Substitutions in a nanobody against a Labrys KTSC domain protein

The target is a KTSC domain-containing protein from Labrys, and the sequence used here may be a single domain of it: MSHPSNSESYVIEISGAAVGIVVREPQARRFAFHAASRRFSRFDGMTFVGPRDAERYLSGQVARRLHSLLEELVA

The site is a set of beta strands with flanking loops and helices. The starting binder is a 121-residue nanobody: QVQLVESGGGMVQPGGSLRLSCAASGFTLGGYDMSWVRRAPGKGPEWVSTIYRVGGSISYADSVKGRFTISRDNAKNTLYLQMNSLKPEDTALYYCARNTRTYDGDLRIHWGQGTQVTVSS

Predicted structure:
Amino acid sequence: MSHPSNSESYVIEISGAAVGIVVREPQARRFAFHAASRRFSRFDGMTFVGPRDAERYLSGQVARRLHSLLEELVA
Amino acid sequence: QVQLVESGGGMVQPGGSLRLSCAASGFTLGGYDMSWVRRAPGKGPEWVSTIYRVGGSISYADSVKGRFTISRDNAKNTLYLQMNSLKPEDTALYYCARNTRTYDGDLRIHWGQGTQVTVSS
Repeated sequence: MSHPSNSESYVIEISGAAVGIVVREPQARRFAFHAASRRFSRFDGMTFVGPRDAERYLSGQVARRLHSLLEELVA
Repeated sequence: QVQLVESGGGMVQPGGSLRLSCAASGFTLGGYDMSWVRRAPGKGPEWVSTIYRVGGSISYADSVKGRFTISRDNAKNTLYLQMNSLKPEDTALYYCARNTRTYDGDLRIHWGQGTQVTVSS
């Protein structure tokens, strides 16, 4: 791992709360995700083209989980 | 010019405490979300804590909750990390980071130079 000032990094937020960071090392093509909480730890190490791609994917996973829970309650 | 200079690192035994400082210059620290991020040998960066500019709300990584406390002193333009009950797995290079909201809404991280914390017998 090189010095962080040589990498591009972003905080990933879902509904205004930080859930992790993405870091693109020098010479890497993609950002790697590092989770800040157990809720998102299963996504550790996943790679994305950019920070918005990571946010979109993770938000989608949260939405699908909520939808599944609501379907169970309504049924 | 924008600078973040961390200090207060060192060697400490397990169970010990350290207080890290981050002196900011070239900008007003209270106008930005500020974070601590650490990097252990051979591992990727791990976000530790953020203190938000609006309302001063605070978030911690699960691995440090209850042991670490982030704070800031806007009069001294300085960010702090009080680290208690230190464990060998807390050994890392600790970076102060300024978070800047880009036009597109992304929260970009600007890193300091880092201060080494080593927890070992």

Numbering runs sequentially along each chain and follows no antibody scheme. The binder's CDR3 loop lies along the target strand running from Glu8 to Glu13 and reaches a helix carrying Pro51, Arg52 and Glu55. Its framework covers target Ile21, Val23 and the loop around Ala36. All structures and outcomes are computed rather than measured, with each effect drawn from a comparison of predicted interfaces. Each round modifies the best design so far, called the template.

Round 1 makes Leu107Ser in CDR3, where the leucine rests against target Val11 and shares a backbone hydrogen bond with it. Predicted binding after the substitution is far weaker. The variant cannot be placed reliably on the target, which suggests that this template depends on the leucine's nonpolar contact to seat the loop.

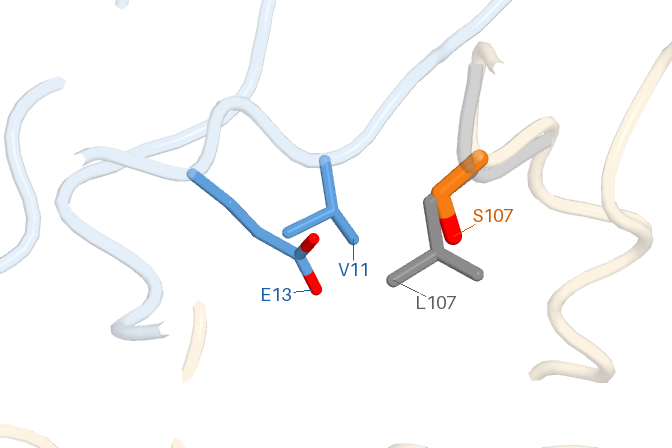
Leu107Ser beside target Val11 and Glu13, with the old side chain gray, the new one orange and target residues blue. The close-ups each come from a single predicted structure, whose polar contacts are dashed; the discussion ignores those that don't recur across predictions.

Round 2 makes Ile109Pro. This CDR3 isoleucine touches target Ser9, Tyr10, Val11 and Ile21, and its backbone hydrogen-bonds to that of Ser9. Following the change, modelled binding is greatly reduced, and no dependable binding geometry emerges. Proline lacks an amide hydrogen and restricts the backbone, so it probably disrupts pairing with the target strand.

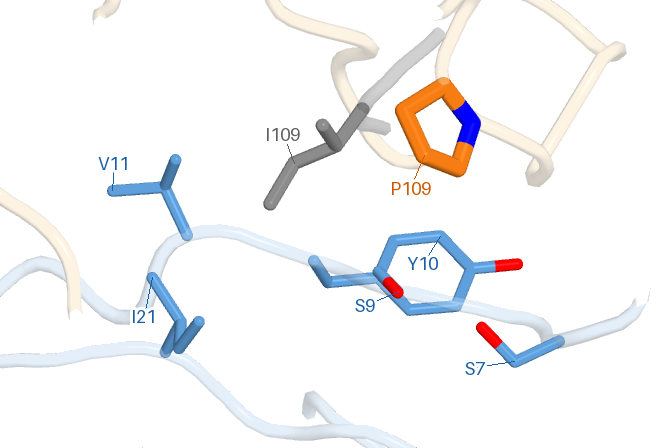
Ile109Pro laid onto the template's pose, with target Ser9, Tyr10, Val11 and Ile21.

Round 3 tries Leu107Asn, again replacing the leucine that lies on target Val11. Computed affinity turns out much lower, and the binder's position is uncertain. Asparagine is close to leucine in size but polar, so bulk alone does not seem to be enough in this template.

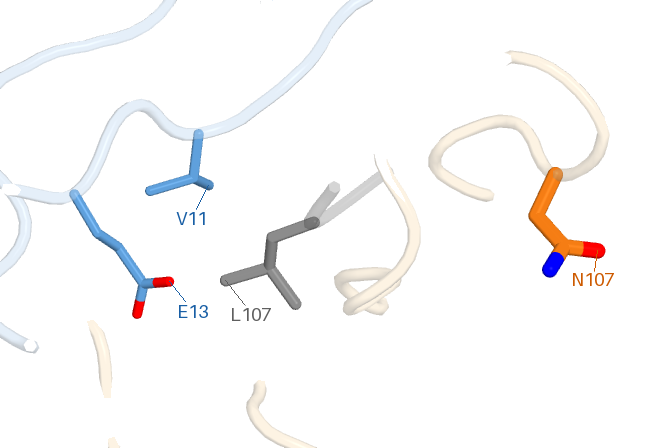
Leu107Asn laid onto the template's pose, with target Val11 and Glu13.

Round 4 makes Asp106Thr in CDR3. The aspartate contacts target Tyr10 and Pro51 and sits near Glu55. The target is expected to be bound better than by the template, and Thr106 is carried forward. Threonine keeps both contacts and adds target Arg52. Removing a negative charge beside Glu55 probably relieves repulsion.

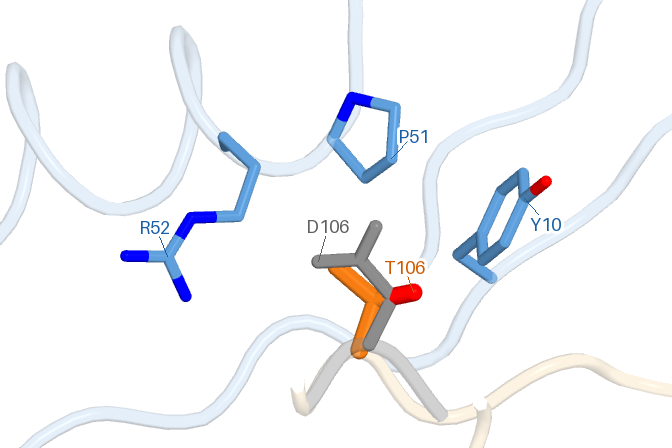
Asp106Thr with target Tyr10, Pro51 and Arg52.

Round 5 tries Ile109Asp, at the isoleucine lodged among target Ser9, Tyr10, Val11 and Ile21. Predicted affinity is far lower, and the complex has no well-defined arrangement. The likely cost is stripping water from a carboxylate to set it against a largely nonpolar patch.

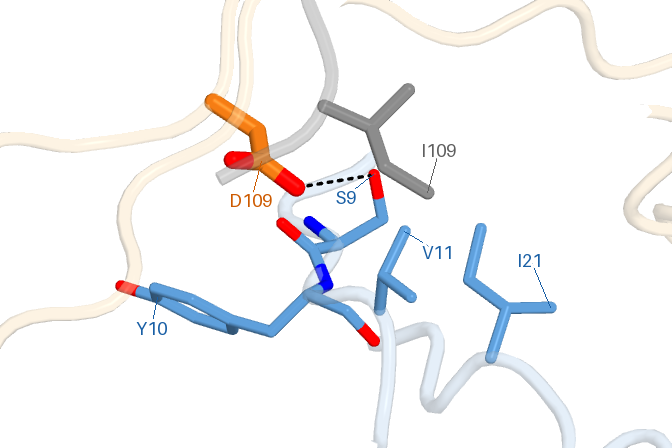
Ile109Asp with target Ser9, Tyr10, Val11 and Ile21.

Round 6 makes Arg108Trp, replacing a CDR3 arginine that lies against target Tyr10. Incorporating it is predicted to reduce affinity. Tryptophan also lies against Tyr10, so the contacts do not explain the loss. Arginine's flexibility, or its charge near target Glu8, may matter.

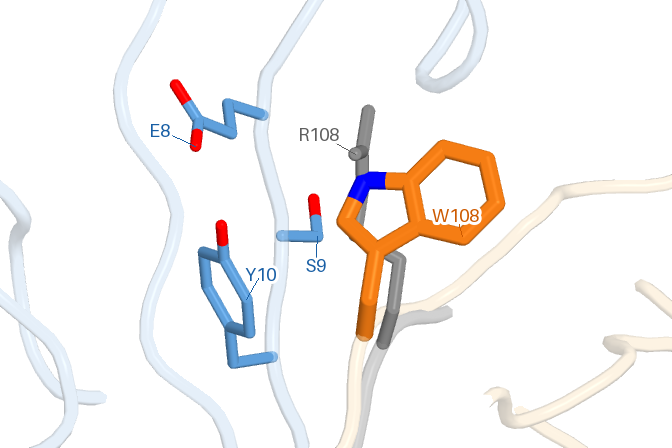
Arg108Trp with target Glu8, Ser9 and Tyr10.

Round 7 puts a smaller ring at the same contact with target Tyr10, through Arg108Phe. Modelled binding is weaker. Phenylalanine retains that contact, as tryptophan does, which suggests that an aromatic ring cannot replace what the long, positively charged arginine supplies.

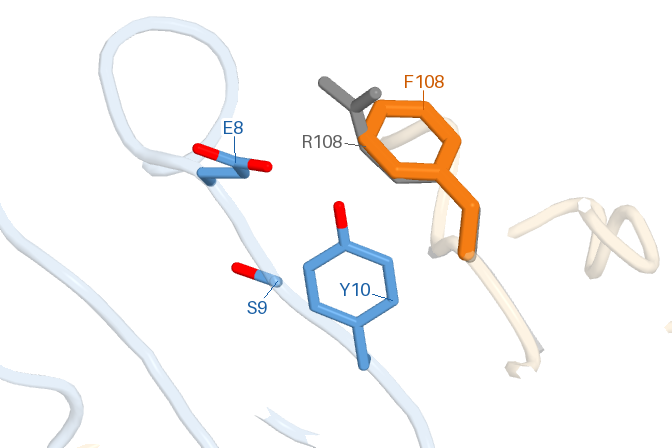
Arg108Phe with target Glu8, Ser9 and Tyr10.

Round 8 makes Asp104Trp, at a CDR3 aspartate that only grazes target Arg52. Computed binding is essentially unaltered, and the template stays. Tryptophan settles against Arg52 while binder Thr106 loses its own contact with that residue, so one interaction may simply replace another.

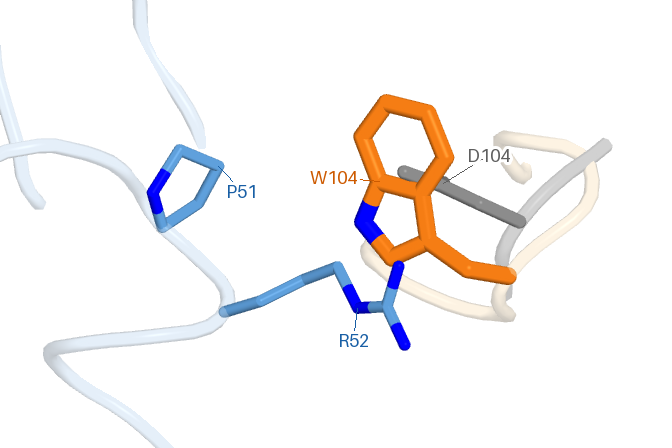
Asp104Trp with target Pro51 and Arg52.

Round 9 tries Thr106Gln, where threonine touches target Tyr10, Pro51 and Arg52. Predicted affinity turns out about unchanged, and threonine remains. Glutamine keeps those contacts and adds a hydrogen bond to target Glu55. That bond may do little more than repay the cost of displacing water and ordering a longer side chain.

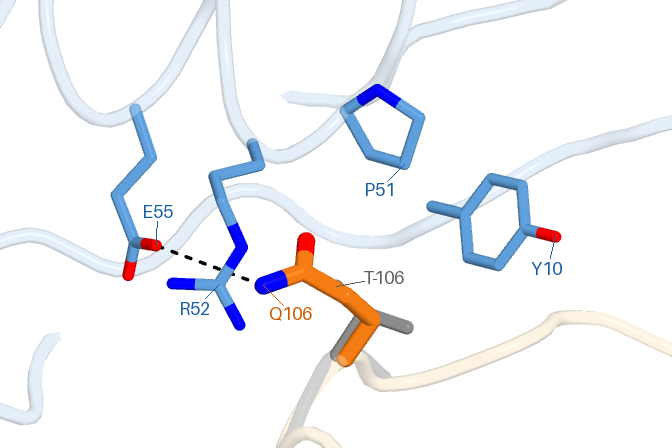
Thr106Gln with target Tyr10, Pro51, Arg52 and Glu55.

Round 10 makes Ile109Leu. The isoleucine pairs with the backbone of target Ser9 and contacts Ser9, Tyr10, Val11 and Ile21. The variant is expected to bind better than the template, and Leu109 is adopted. Leucine keeps the backbone bond and the contacts other than Ile21, so added contact does not account for the gain. Moving the branch away from the backbone may let an equally hydrophobic side chain fit more comfortably.

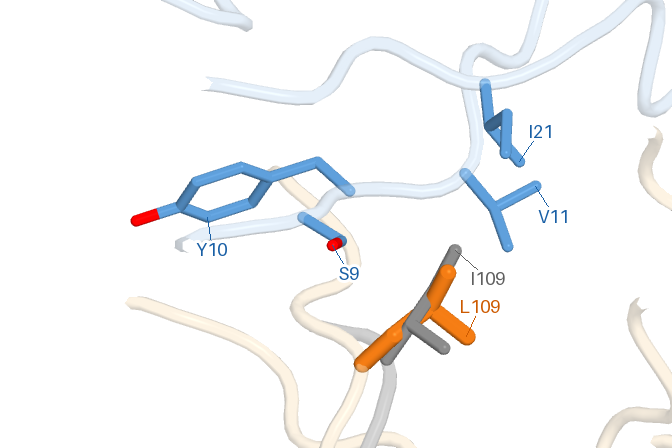
Ile109Leu with target Ser9, Tyr10, Val11 and Ile21.

Round 11 repeats Leu107Ser on a template that now carries Thr106 and Leu109. Leu107 still meets target Val11 through both side chain and backbone. Computed affinity is about the same, and the template is kept. Serine holds the backbone bond but gives up the packing, while binder Arg108 gains a salt bridge to target Glu8. The contrast with round 1 suggests that better neighbours on the loop make this leucine dispensable.

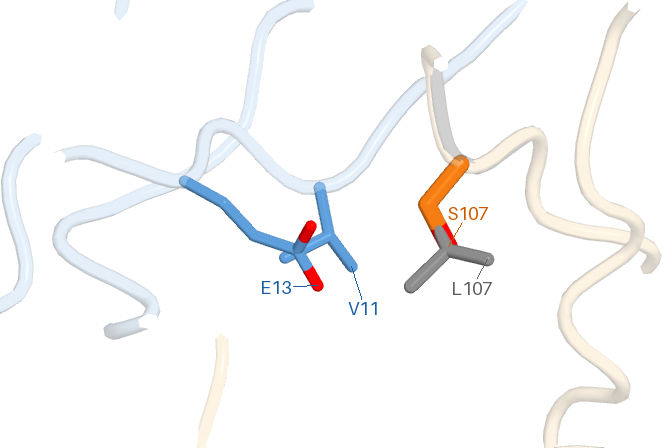
Leu107Ser with target Val11 and Glu13.

Round 12 makes Tyr52Arg in the binder's CDR2, where the tyrosine hydrogen-bonds to target Glu13. Incorporating it is predicted to reduce affinity. The new arginine forms a salt bridge with Glu13 and a hydrogen bond to the backbone of target Gly16, so the contacts alone do not explain the result. Binder Arg101 already pairs with Glu13, and a second positive charge may compete with it.

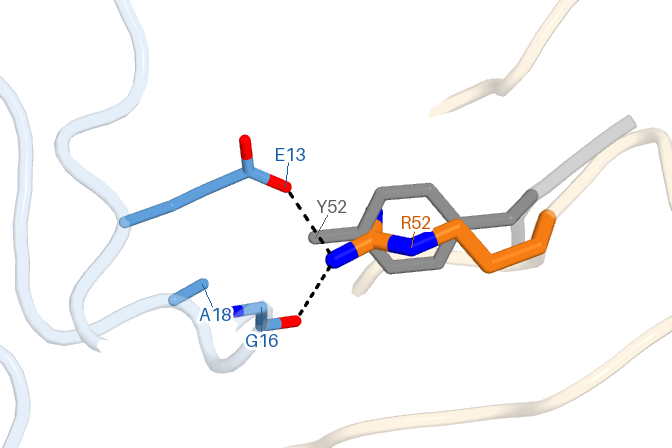
Tyr52Arg with target Glu13, Gly16 and Ala18.

Round 13 tries Arg108Gly, at an arginine that now rests on target Glu8 and Tyr10. Modelled binding is much weaker. Glycine only brushes target Ser9 and Tyr10. Losing the side chain probably costs both packing and charge attraction, and glycine may also loosen the loop.

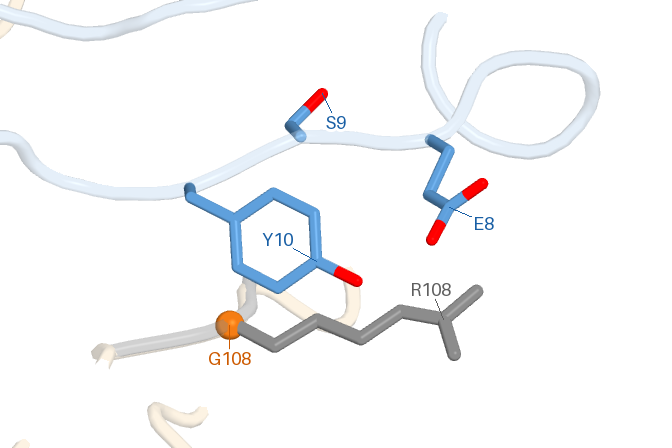
Arg108Gly with target Glu8, Ser9 and Tyr10.

Round 14 combines Thr106Met and Leu107Ser. The threonine touches target Tyr10, Pro51 and Arg52, and the leucine lies on Val11. Following the pair, predicted binding is enhanced, and both enter the template. Methionine meets the same residues as threonine, and serine keeps only the backbone bond to Val11. Elsewhere, binder Ala61 gains contact with target Ala36, and binder Leu109 loses contact with target Tyr10. Since Leu107Ser alone is neutral on this template, methionine probably supplies the gain, at least alongside serine, perhaps by moulding to the tyrosine and proline rings.

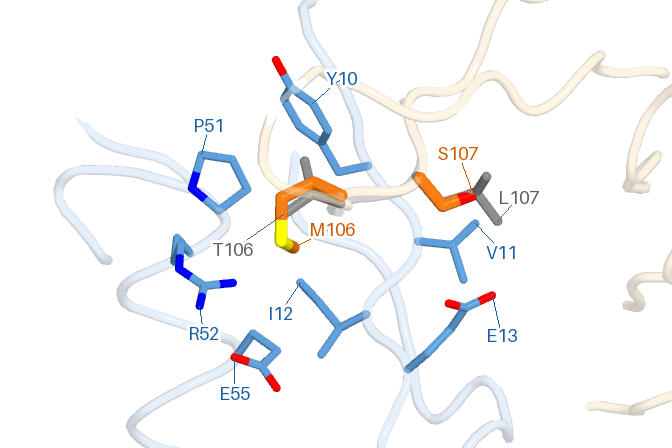
Thr106Met and Leu107Ser with target Tyr10, Val11, Pro51, Arg52 and their neighbours.

Round 15 makes Met106Ile, where methionine spans target Tyr10, Pro51 and Arg52. Computed affinity turns out far lower. Isoleucine touches the same residues, leaving the drop unexplained by contacts. Its stiffer shape may fit poorly, although threonine also branches at the beta carbon and is tolerated in earlier templates.

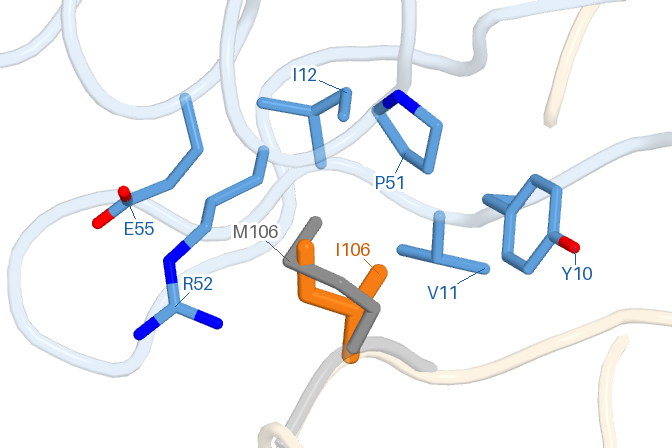
Met106Ile with target Tyr10, Pro51, Arg52 and their neighbours.

Round 16 tries Arg101Leu, at the CDR3 arginine that forms a salt bridge with target Glu13. The target is expected to be bound worse than by the template. Leucine finds no lasting contact with the target, so the lost charge pair is the likely cause.

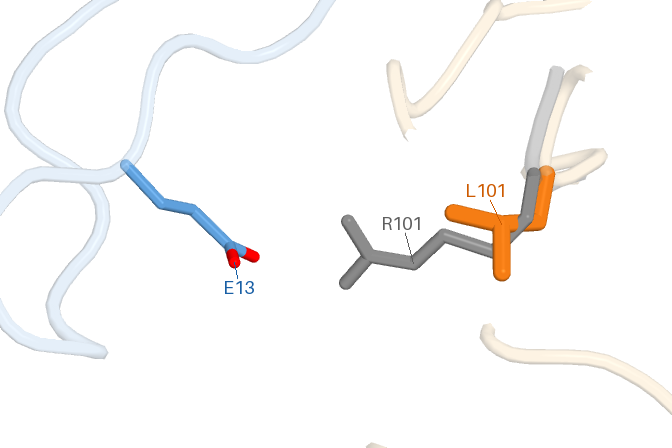
Arg101Leu with target Glu13.

Round 17 makes Ser107Phe, where serine holds target Val11 through the backbone alone. Predicted affinity is much lower. Phenylalanine keeps that hydrogen bond and adds packing against Val11, so the contacts offer no explanation. The ring may be too bulky for a position that can accommodate leucine or serine.

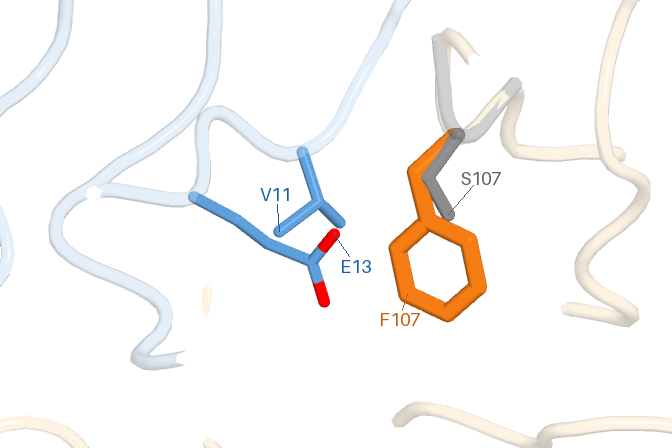
Ser107Phe with target Val11 and Glu13.

The best design overall is the one from round 14. It differs from the start by Asp106Met, Leu107Ser and Ile109Leu, is predicted to bind far better, and has a confidently modelled interface. Its sequence is: QVQLVESGGGMVQPGGSLRLSCAASGFTLGGYDMSWVRRAPGKGPEWVSTIYRVGGSISYADSVKGRFTISRDNAKNTLYLQMNSLKPEDTALYYCARNTRTYDGMSRLHWGQGTQVTVSS

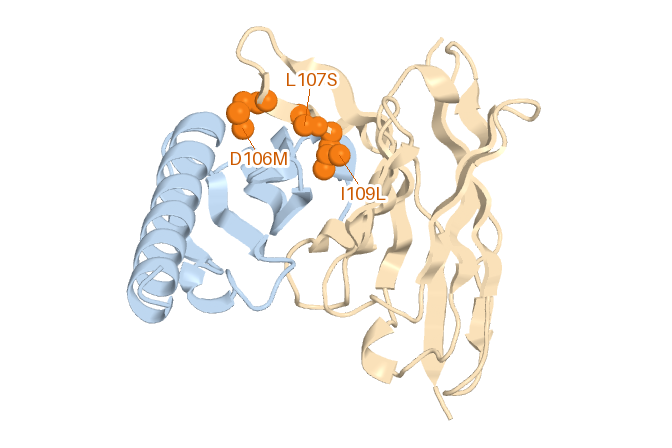
The whole final complex, with the target pale blue, the binder pale orange and the side chains that differ from the start as orange spheres.

The predictions favor a binder whose CDR3 pairs with the target's strand, with backbone hydrogen bonds from binder position 107 to target Val11 and from position 109 to target Ser9. Position 109 does best with an aliphatic side chain, leucine ahead of isoleucine, and very poorly with proline or aspartate. Position 106, facing target Tyr10, Pro51 and Arg52, favors methionine. Threonine and glutamine are workable there, while isoleucine and a negative charge near target Glu55 are best avoided. Position 107 depends on its surroundings: serine and asparagine fare badly in the starting loop, serine suffices once positions 106 and 109 are improved, and phenylalanine is strongly disfavored even then.

The predictions also favor keeping binder Arg108 against target Glu8 and Tyr10, in preference to an aromatic residue or glycine, and keeping binder Arg101 and Tyr52 on target Glu13 without a second arginine. The framework, untested here, completes the modelled interface, with binder Pro45 and Trp47 covering the patch around target Ile21, binder Asp62 holding the target loop from Ala36 to Arg38, and binder Arg39 pairing with target Glu25. Across this site, extra bulk or an extra hydrogen bond is not enough by itself to raise predicted affinity.